The target is a molybdopterin-binding oxidoreductase from Fodinicola feengrottensis, or possibly one domain of it. The site is mostly loop, with a few strand residues alongside, and the binder is a 73-residue minibinder that meets it with its first and third helices.

Target sequence: MRTIRFLALSAAAVATAAALSSAAAPTAAAPATPAHQWCKGGAVISGNVSRPGCASAASLAKLAQKTVTVTFSSSAGNQTHTFSGPLLLDVITAAKPRFPSTVKNVQLRYAVLATGSDDYQATVAWGEFDPKFAGKQILVATKQDGVALAMPRLVVPGDTAGGRYVSDVVSLRLGRPFL

Starting binder sequence: DEEEEQEAFFDYAEKWLPRFPPEGAEKLRRLREKFYRVRSSGGSSPAGKKEMREIMYEAVREFDRLSLELERQ

Folding the sequences together gives this model.
């Protein structure tokens, strides 16, 4: 009695269509945003702030400087570095955050999106670096190992991996995720 | 300096105006015109510098909003 009706049609058609549709998605859209390329030598501060602008090396140097020594893992092995620069909290506070609600602790709904010059991005939530909450000394570093950086670098003390240490930061945008 | 950064912003934003909706592009054009009008009529005074800064803040906010909308399309 016949039991050969489904072995030849299902294996060849499914694998080919799925592989082609996933190859096109992420890289084609990356160059569209203009928002963060006008601030030469620094990072654009933007989003839910009343005083957006250019956080140049000169502007960053006017803020209180912190020095941290951190170790994080990378593809090149463990990295130990000393960074200096202002706190991310102080950089964003200078731009005057707009928290437009009477909702208790509304700032905890907000995050900073850091963008590097190669469009690499990482997010830090407000509660991570607010001293009332996690209080991480997250830096917008202008020096690494005693050497001035050409562009600021995000420094996230306490992270195990270095993936949030965004190099060549061109943008720091305060926004509310999931809108 | 601060004026150089303000001018760099408006020059950069001008390149993007054709890609924005007409209403947003027109708002940025009016803010740029207002900026240079204030600069020419009293831009060296403390009051003129403050007014130029506030025009700049509004222009950068509008540019960021328009850029985000362009990115979502």
């Amino acid at each position: 009695m016949r039991t050969i009706r489904f072995l030849a049609l299902s294996a060849a058609a499914v694998a080919t269509a799925a592989a082609l549709s996933s190859a096109a998605a992420p890289t084609a859209a990356a160059p569209a945003t203009p928002a963060h390329q006008w601030c030469k030598g620094g990072a654009v501060i933007s989003g839910n702030v009343s005083r957006p602008g250019c956080a140049s090396a000169a502007s960053l140097a006017k803020l209180a400087q912190k020095t941290v020594t951190v170790t994080f893992s990378s593809s090149a092995g463990n990295q130990t570095h000393t960074f200096s620069g202002p706190l991310l909290l102080d950089v964003i506070t200078a731009a005057k955050p707009r928290f437009p609600s009477t909702v208790k602790n509304v700032q905890l709904r907000y995050a900073v999106l850091a963008t590097g010059s190669d469009d690499y991005q990482a997010t830090v939530a407000w509660g991570e670096f607010d001293p009332k909450f996690a209080g991480k000394q997250i830096l917008v570093a202008t020096k690494q190992d005693g050497v001035a950086l050409a562009m600021p670098r995000l420094v996230v003390p306490g992270d195990t991996a270095g993936g949030r240490y965004v190099s060549d930061v061109v943008s720091l945008r305060l926004g509310r995720p999931f809108l | 300096d601060e004026e150089e950064e303000q001018e760099a912003f408006f020059d950069y934003a001008e390149k993007w105006l054709p890609r924005f909706p007409p209403e947003g592009a027109e708002k940025l054009r009016r803010l740029r015109e207002k900026f240079y009008r204030v600069r020419s009529s009293g831009g060296s005074s403390p009051a003129g510098k403050k007014e130029m800064r506030e025009i700049m803040y509004e222009a950068v906010r509008e540019f960021d909003r328009l850029s985000l909308e362009l990115e979502r399309q």

All structures and binding effects here come from computer modelling, with nothing measured at the bench.

At the start, the binder's helix 1 lies against target P34, Q37, W38 and C54. Helix 3 shares P34 and W38 and also reaches target T33, A35, S46, S50 to P52 and R173. Mutations always refer to the binder, and each variant is built on, and compared with, the best design so far.

Here's my read on the first variant, R19F, S40A, M56F and E71A: probably a gain in affinity. On helix 1, R19 has no stable contact, whereas F19 rests on target A30. On helix 3, F56 keeps the methionine's contact with target W38 and adds G53, where the lack of a side chain can let a flat ring approach the backbone. A71 gives up the glutamate's contact with target T33, and position 40, on helix 2, stays out of the interface. Binder E5 also picks up target W38 and a hydrogen bond to the C54 backbone. The new rings are plausible contributors, but I can't separate the mutations. All four carry forward.

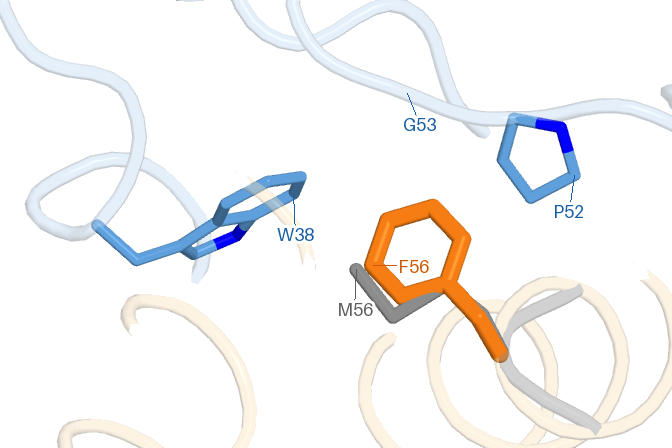
M56F near target W38, P52 and G53, with the old binder overlaid on the new pose, the old side chain in gray, the new one in orange and target residues in blue. Each close-up shows one of several predicted models, with close polar atoms joined by dashes; some don't hold up in repeat predictions, and the text doesn't count them.

For the D64H and L68N variant, the interface is predicted to bind far worse. On helix 3, D64 hydrogen-bonds to target S46 and forms a salt bridge with R173, while L68 lies against that same arginine. H64 merely rests on S46, the shorter N68 hardly reaches R173, and the binder shifts. Losing the charge pair is a likely cost, though both mutations loosen the hold on R173. Neither stays.

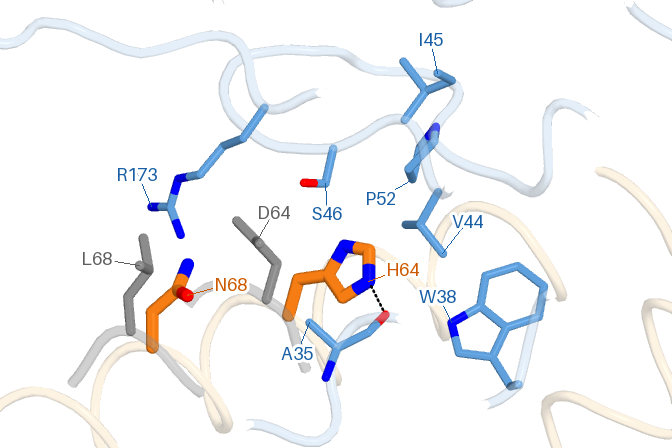
D64H and L68N, with target residues including S46, P52 and R173.

In terms of predicted binding, Y57M is a big step backward. Both side chains sit against target R51 and P52 from helix 3, so the list of neighbors doesn't explain it. My inference is that tyrosine's rigid, flat face suits the proline ring and arginine side chain better than a flexible methionine does. Y57 remains.

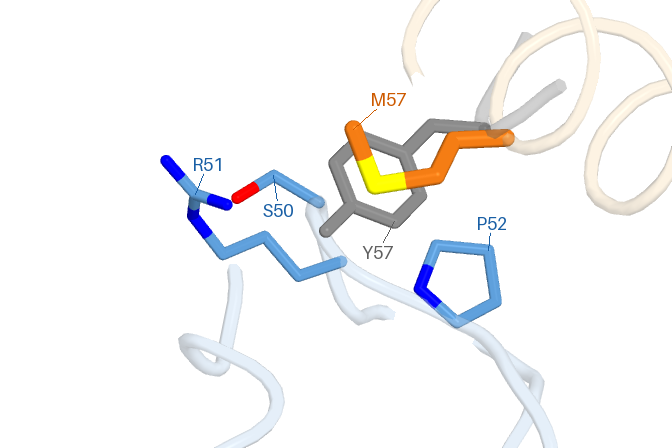
Y57M beside target S50, R51 and P52.

F19Y is expected to leave binding about as is. The phenylalanine touches target A30, while the tyrosine finds no lasting partner. That contact alone apparently counts for little at this stage, and F19 is retained.

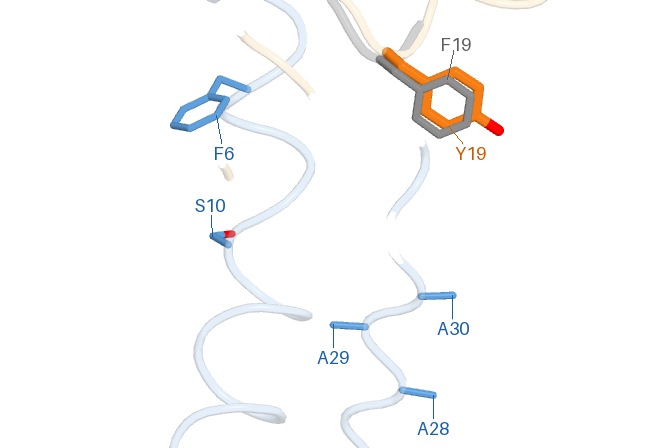
F19Y with target A28, A29 and A30 among the residues shown.

If S67L and L68Q go ahead, the best design so far should be outperformed, according to the model. Near the end of helix 3, S67 contacts target P34, whereas L67 just grazes A35. Q68 lies against target R173 as the leucine did, and its polar tip may be more comfortable beside a charged group. Meanwhile, binder F19 gains target P31. These small changes don't reveal which mutation helps, and both are kept.

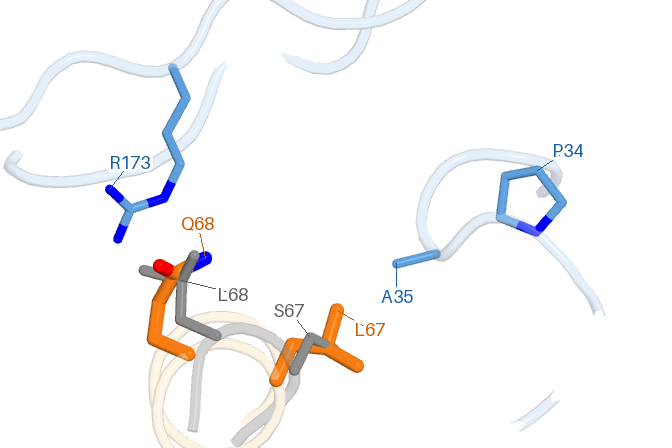
S67L and L68Q near target P34, A35 and R173.

My read on Y12S: probably a gain in affinity. Y12, on helix 1, looks well engaged, hydrogen-bonding to target T33 and the P34 backbone and leaning on A35, Q37 and W38. Serine only brushes this loop. However, the binder repositions: its A8 meets target W38, K15 meets target T33, and W16 hydrogen-bonds to the T33 backbone. I infer that the bulky tyrosine was keeping the rest of the helix from settling. A residue can make good contacts and still get in its neighbors' way. S12 carries forward.

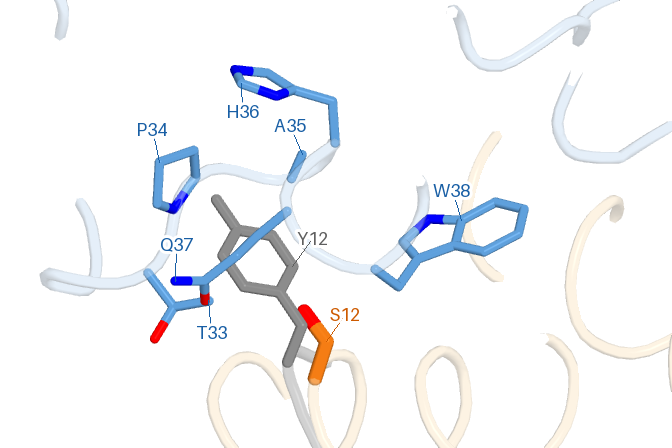
Y12S along the target loop from T33 to W38.

With E5Q, Y57W, D64T and Q68V together, the modelled interface binds far worse. The model can't place this binder reliably, so there are no new contacts to interpret. The mutations alter the residues facing target W38 and C54 (E5), R51 and P52 (Y57), and R173 (D64 and Q68), and remove the acid needed for the salt bridge. Any of them could be responsible, and all are dropped.

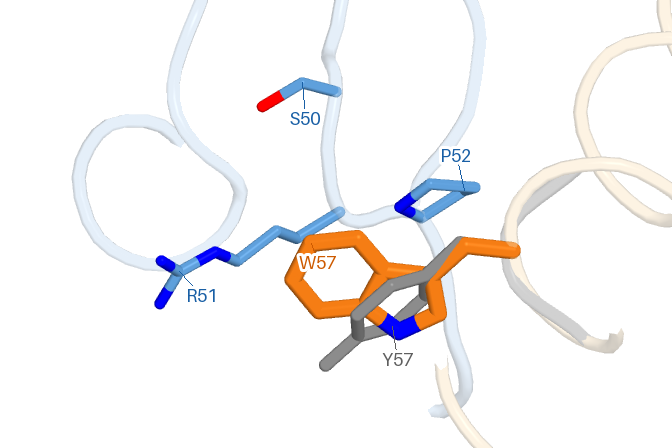
Y57W near target S50, R51 and P52, with the variant overlaid on the earlier design's pose.

For predicted binding, the set S12Y, F19R, Q68L and A71Q is a step backward. By now F19 covers target A28 through P31, a nonpolar stretch on which arginine finds no steady hold. Y12 rests on target Q37 and W38, but binder K15 loses target T33, and W16 loses both its T33 hydrogen bond and its contact with A35. L68 still touches target R173, and Q71 loses the alanine's faint contact with target I4. Positions 12 and 19 are my suspects, though neither is isolated. Nothing is kept.

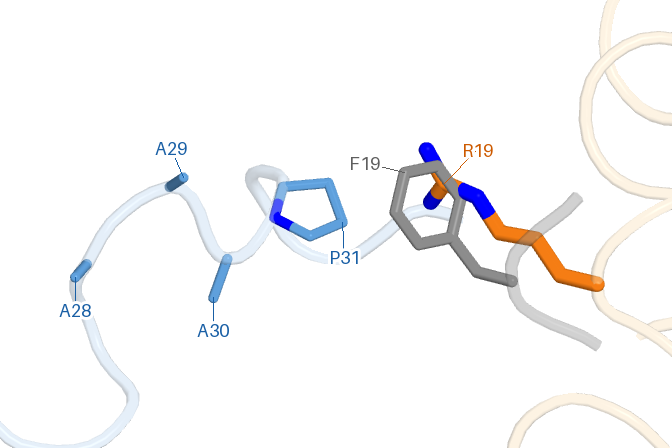
F19R facing target A28, A29, A30 and P31.

F63Y is expected to make no real difference to binding. Either ring sits on target A35 from helix 3, and the tyrosine adds a hydrogen bond to that residue's backbone, while binder S12 gains contact with target W38. A new hydrogen bond may only repay the cost of taking its partners out of water. F63 stays.

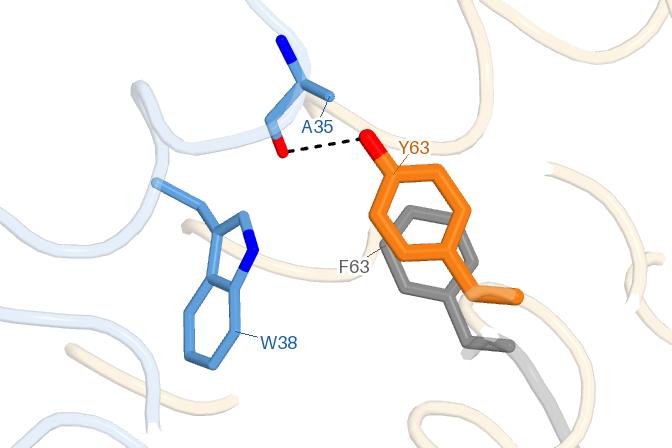
F63Y next to target A35 and W38.

If E5V and D64S go ahead, the best design so far is predicted to remain much the better binder. V5 still touches target W38 but loses C54, including the backbone hydrogen bond that a valine side chain cannot make. S64 only skims target S46 and has no charge to pair with R173. Polar anchors on both helices disappear together, so the blame can't be divided. Both acids are retained.

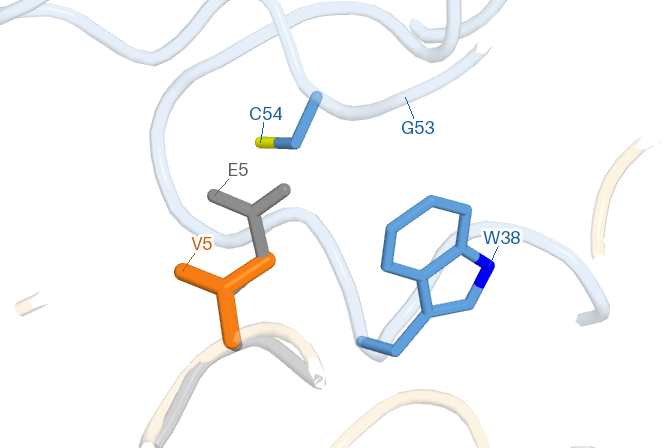
E5V near target W38, G53 and C54.

My read on K15R: probably no real difference in affinity. Both long, positive side chains lie against target T33 from helix 1, and binder F19 slips off target A29 at no apparent cost. K15 stays.

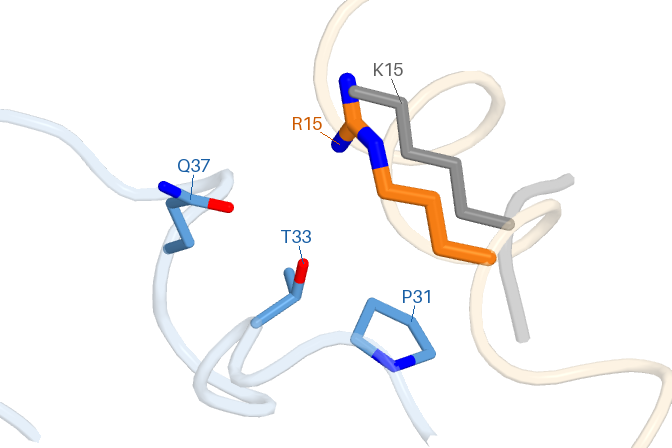
K15R with target P31, T33 and Q37.

For the Q73D variant, the computed interface binds no differently. This is the binder's last residue, and neither side chain engages the target, so the added charge has no evident partner. Q73 is left in place.

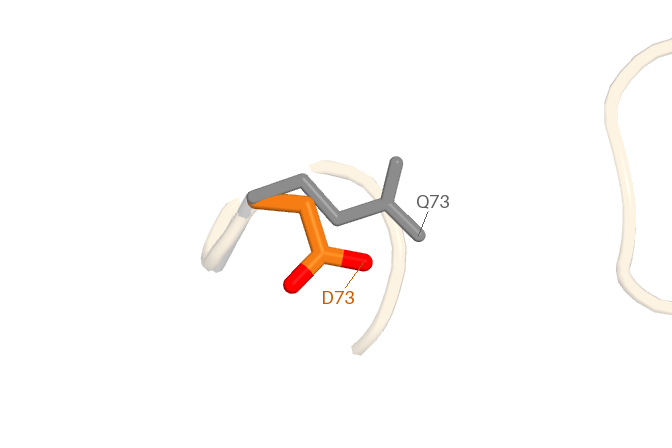
Q73D, with no target residue close enough to be drawn.

In predicted binding, E5N with S12Y is a step down. The shorter N5 touches target C54 but loses W38 and the backbone hydrogen bond. Y12 regains its hydrogen bond to the target P34 backbone and lies on P34, Q37 and W38. Yet binder K15 again leaves target T33, and W16 again loses T33 and A35. That repeat supports the idea that tyrosine displaces its neighbors, although E5N may contribute to the loss. Neither is adopted.

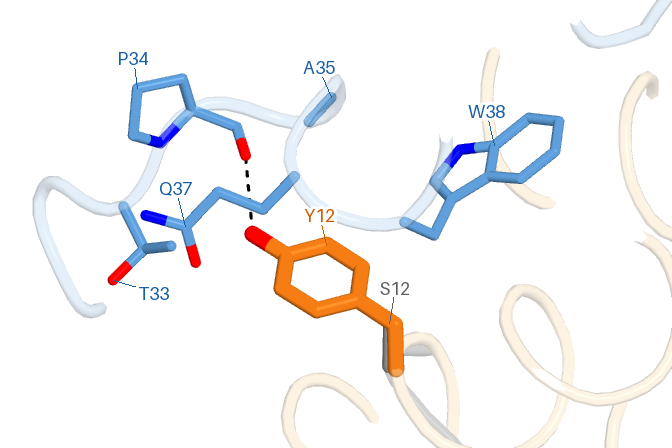
S12Y against target T33, P34, A35, Q37 and W38.

The combination of E5L, F19W, F63A and L67D is expected to weaken binding. L5 retains target W38 and C54 without the hydrogen bond, and W19 covers the same target stretch as phenylalanine, A28 to P31. Both F63 and L67 had been resting on target A35, which neither the small alanine nor the charged aspartate engages. The pose moves, and binder K15 loses target T33. Uncovering A35 is a plausible cost, as is the missing hydrogen bond. The set is discarded.

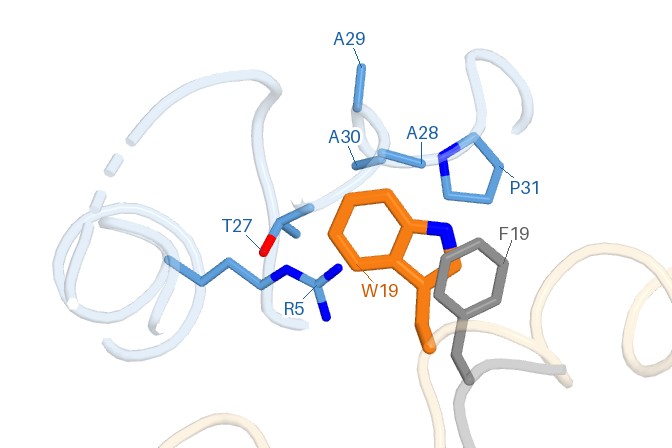
F19W with target residues including A28, A29, A30 and P31.

If A71W goes ahead, the model expects the best design so far to be roughly matched. At the end of helix 3, alanine only grazes target I4, while tryptophan reaches target A35. Binder W16, F63 and L67 already contact that alanine, so more bulk may have little to add. A71 stays.

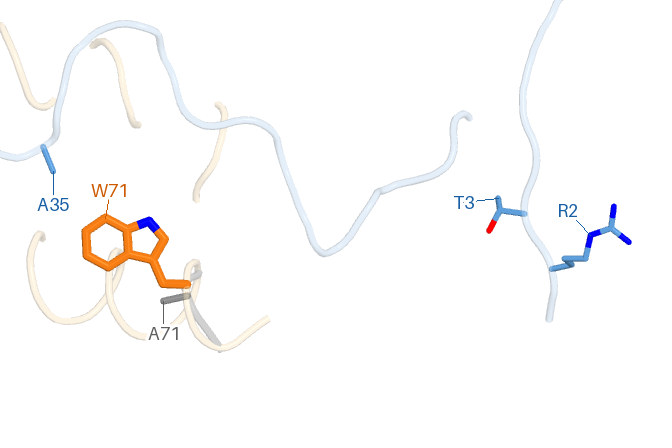
A71W near target R2, T3 and A35.

The best design overall is the one reached with Y12S, which also carries R19F, S40A, M56F, S67L, L68Q and E71A. It is predicted to bind far better than the start, with a confidently modelled interface.

Final binder sequence: DEEEEQEAFFDSAEKWLPFFPPEGAEKLRRLREKFYRVRASGGSSPAGKKEMREIFYEAVREFDRLLQELARQ

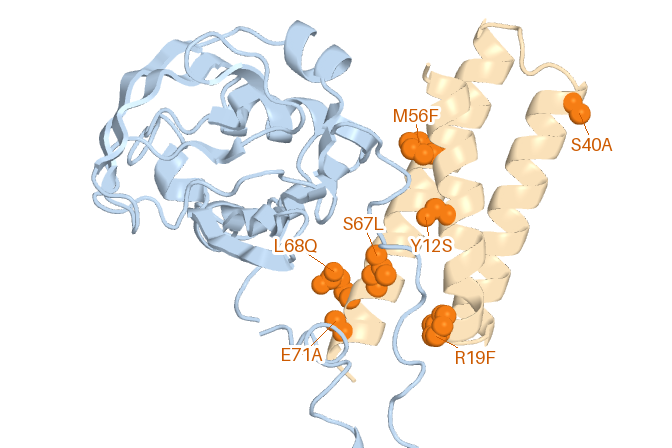
The final complex, with the target in pale blue, the binder in pale orange and the side chains that differ from the start as orange spheres.

So what does this target want? The predictions favor largely nonpolar cover for its exposed loops. Binder A8, F9, F56 and V60 surround target W38, while W16, F63 and L67 meet target A35, and an aromatic ring at 19 lies along target A28 to P31. The clearest single-mutation evidence favors tyrosine over methionine at 57, against target R51 and P52, and a small serine over tyrosine at 12, which appears to let K15 and W16 reach target T33.

Among the polar contacts, the predictions favor keeping D64 paired with target R173, with Q68 alongside, and E5 hydrogen-bonded to the target C54 backbone. Every variant replacing either acid fares worse, though each carries other mutations too. Binder R61 also bonds to the target S50 backbone, but is never varied. K15R, F63Y, A71W and Q73D look tolerated without being useful. On these predictions, I would avoid crowding position 12, swapping out Y57, removing those two acids or stripping the nonpolar side chains from around target A35.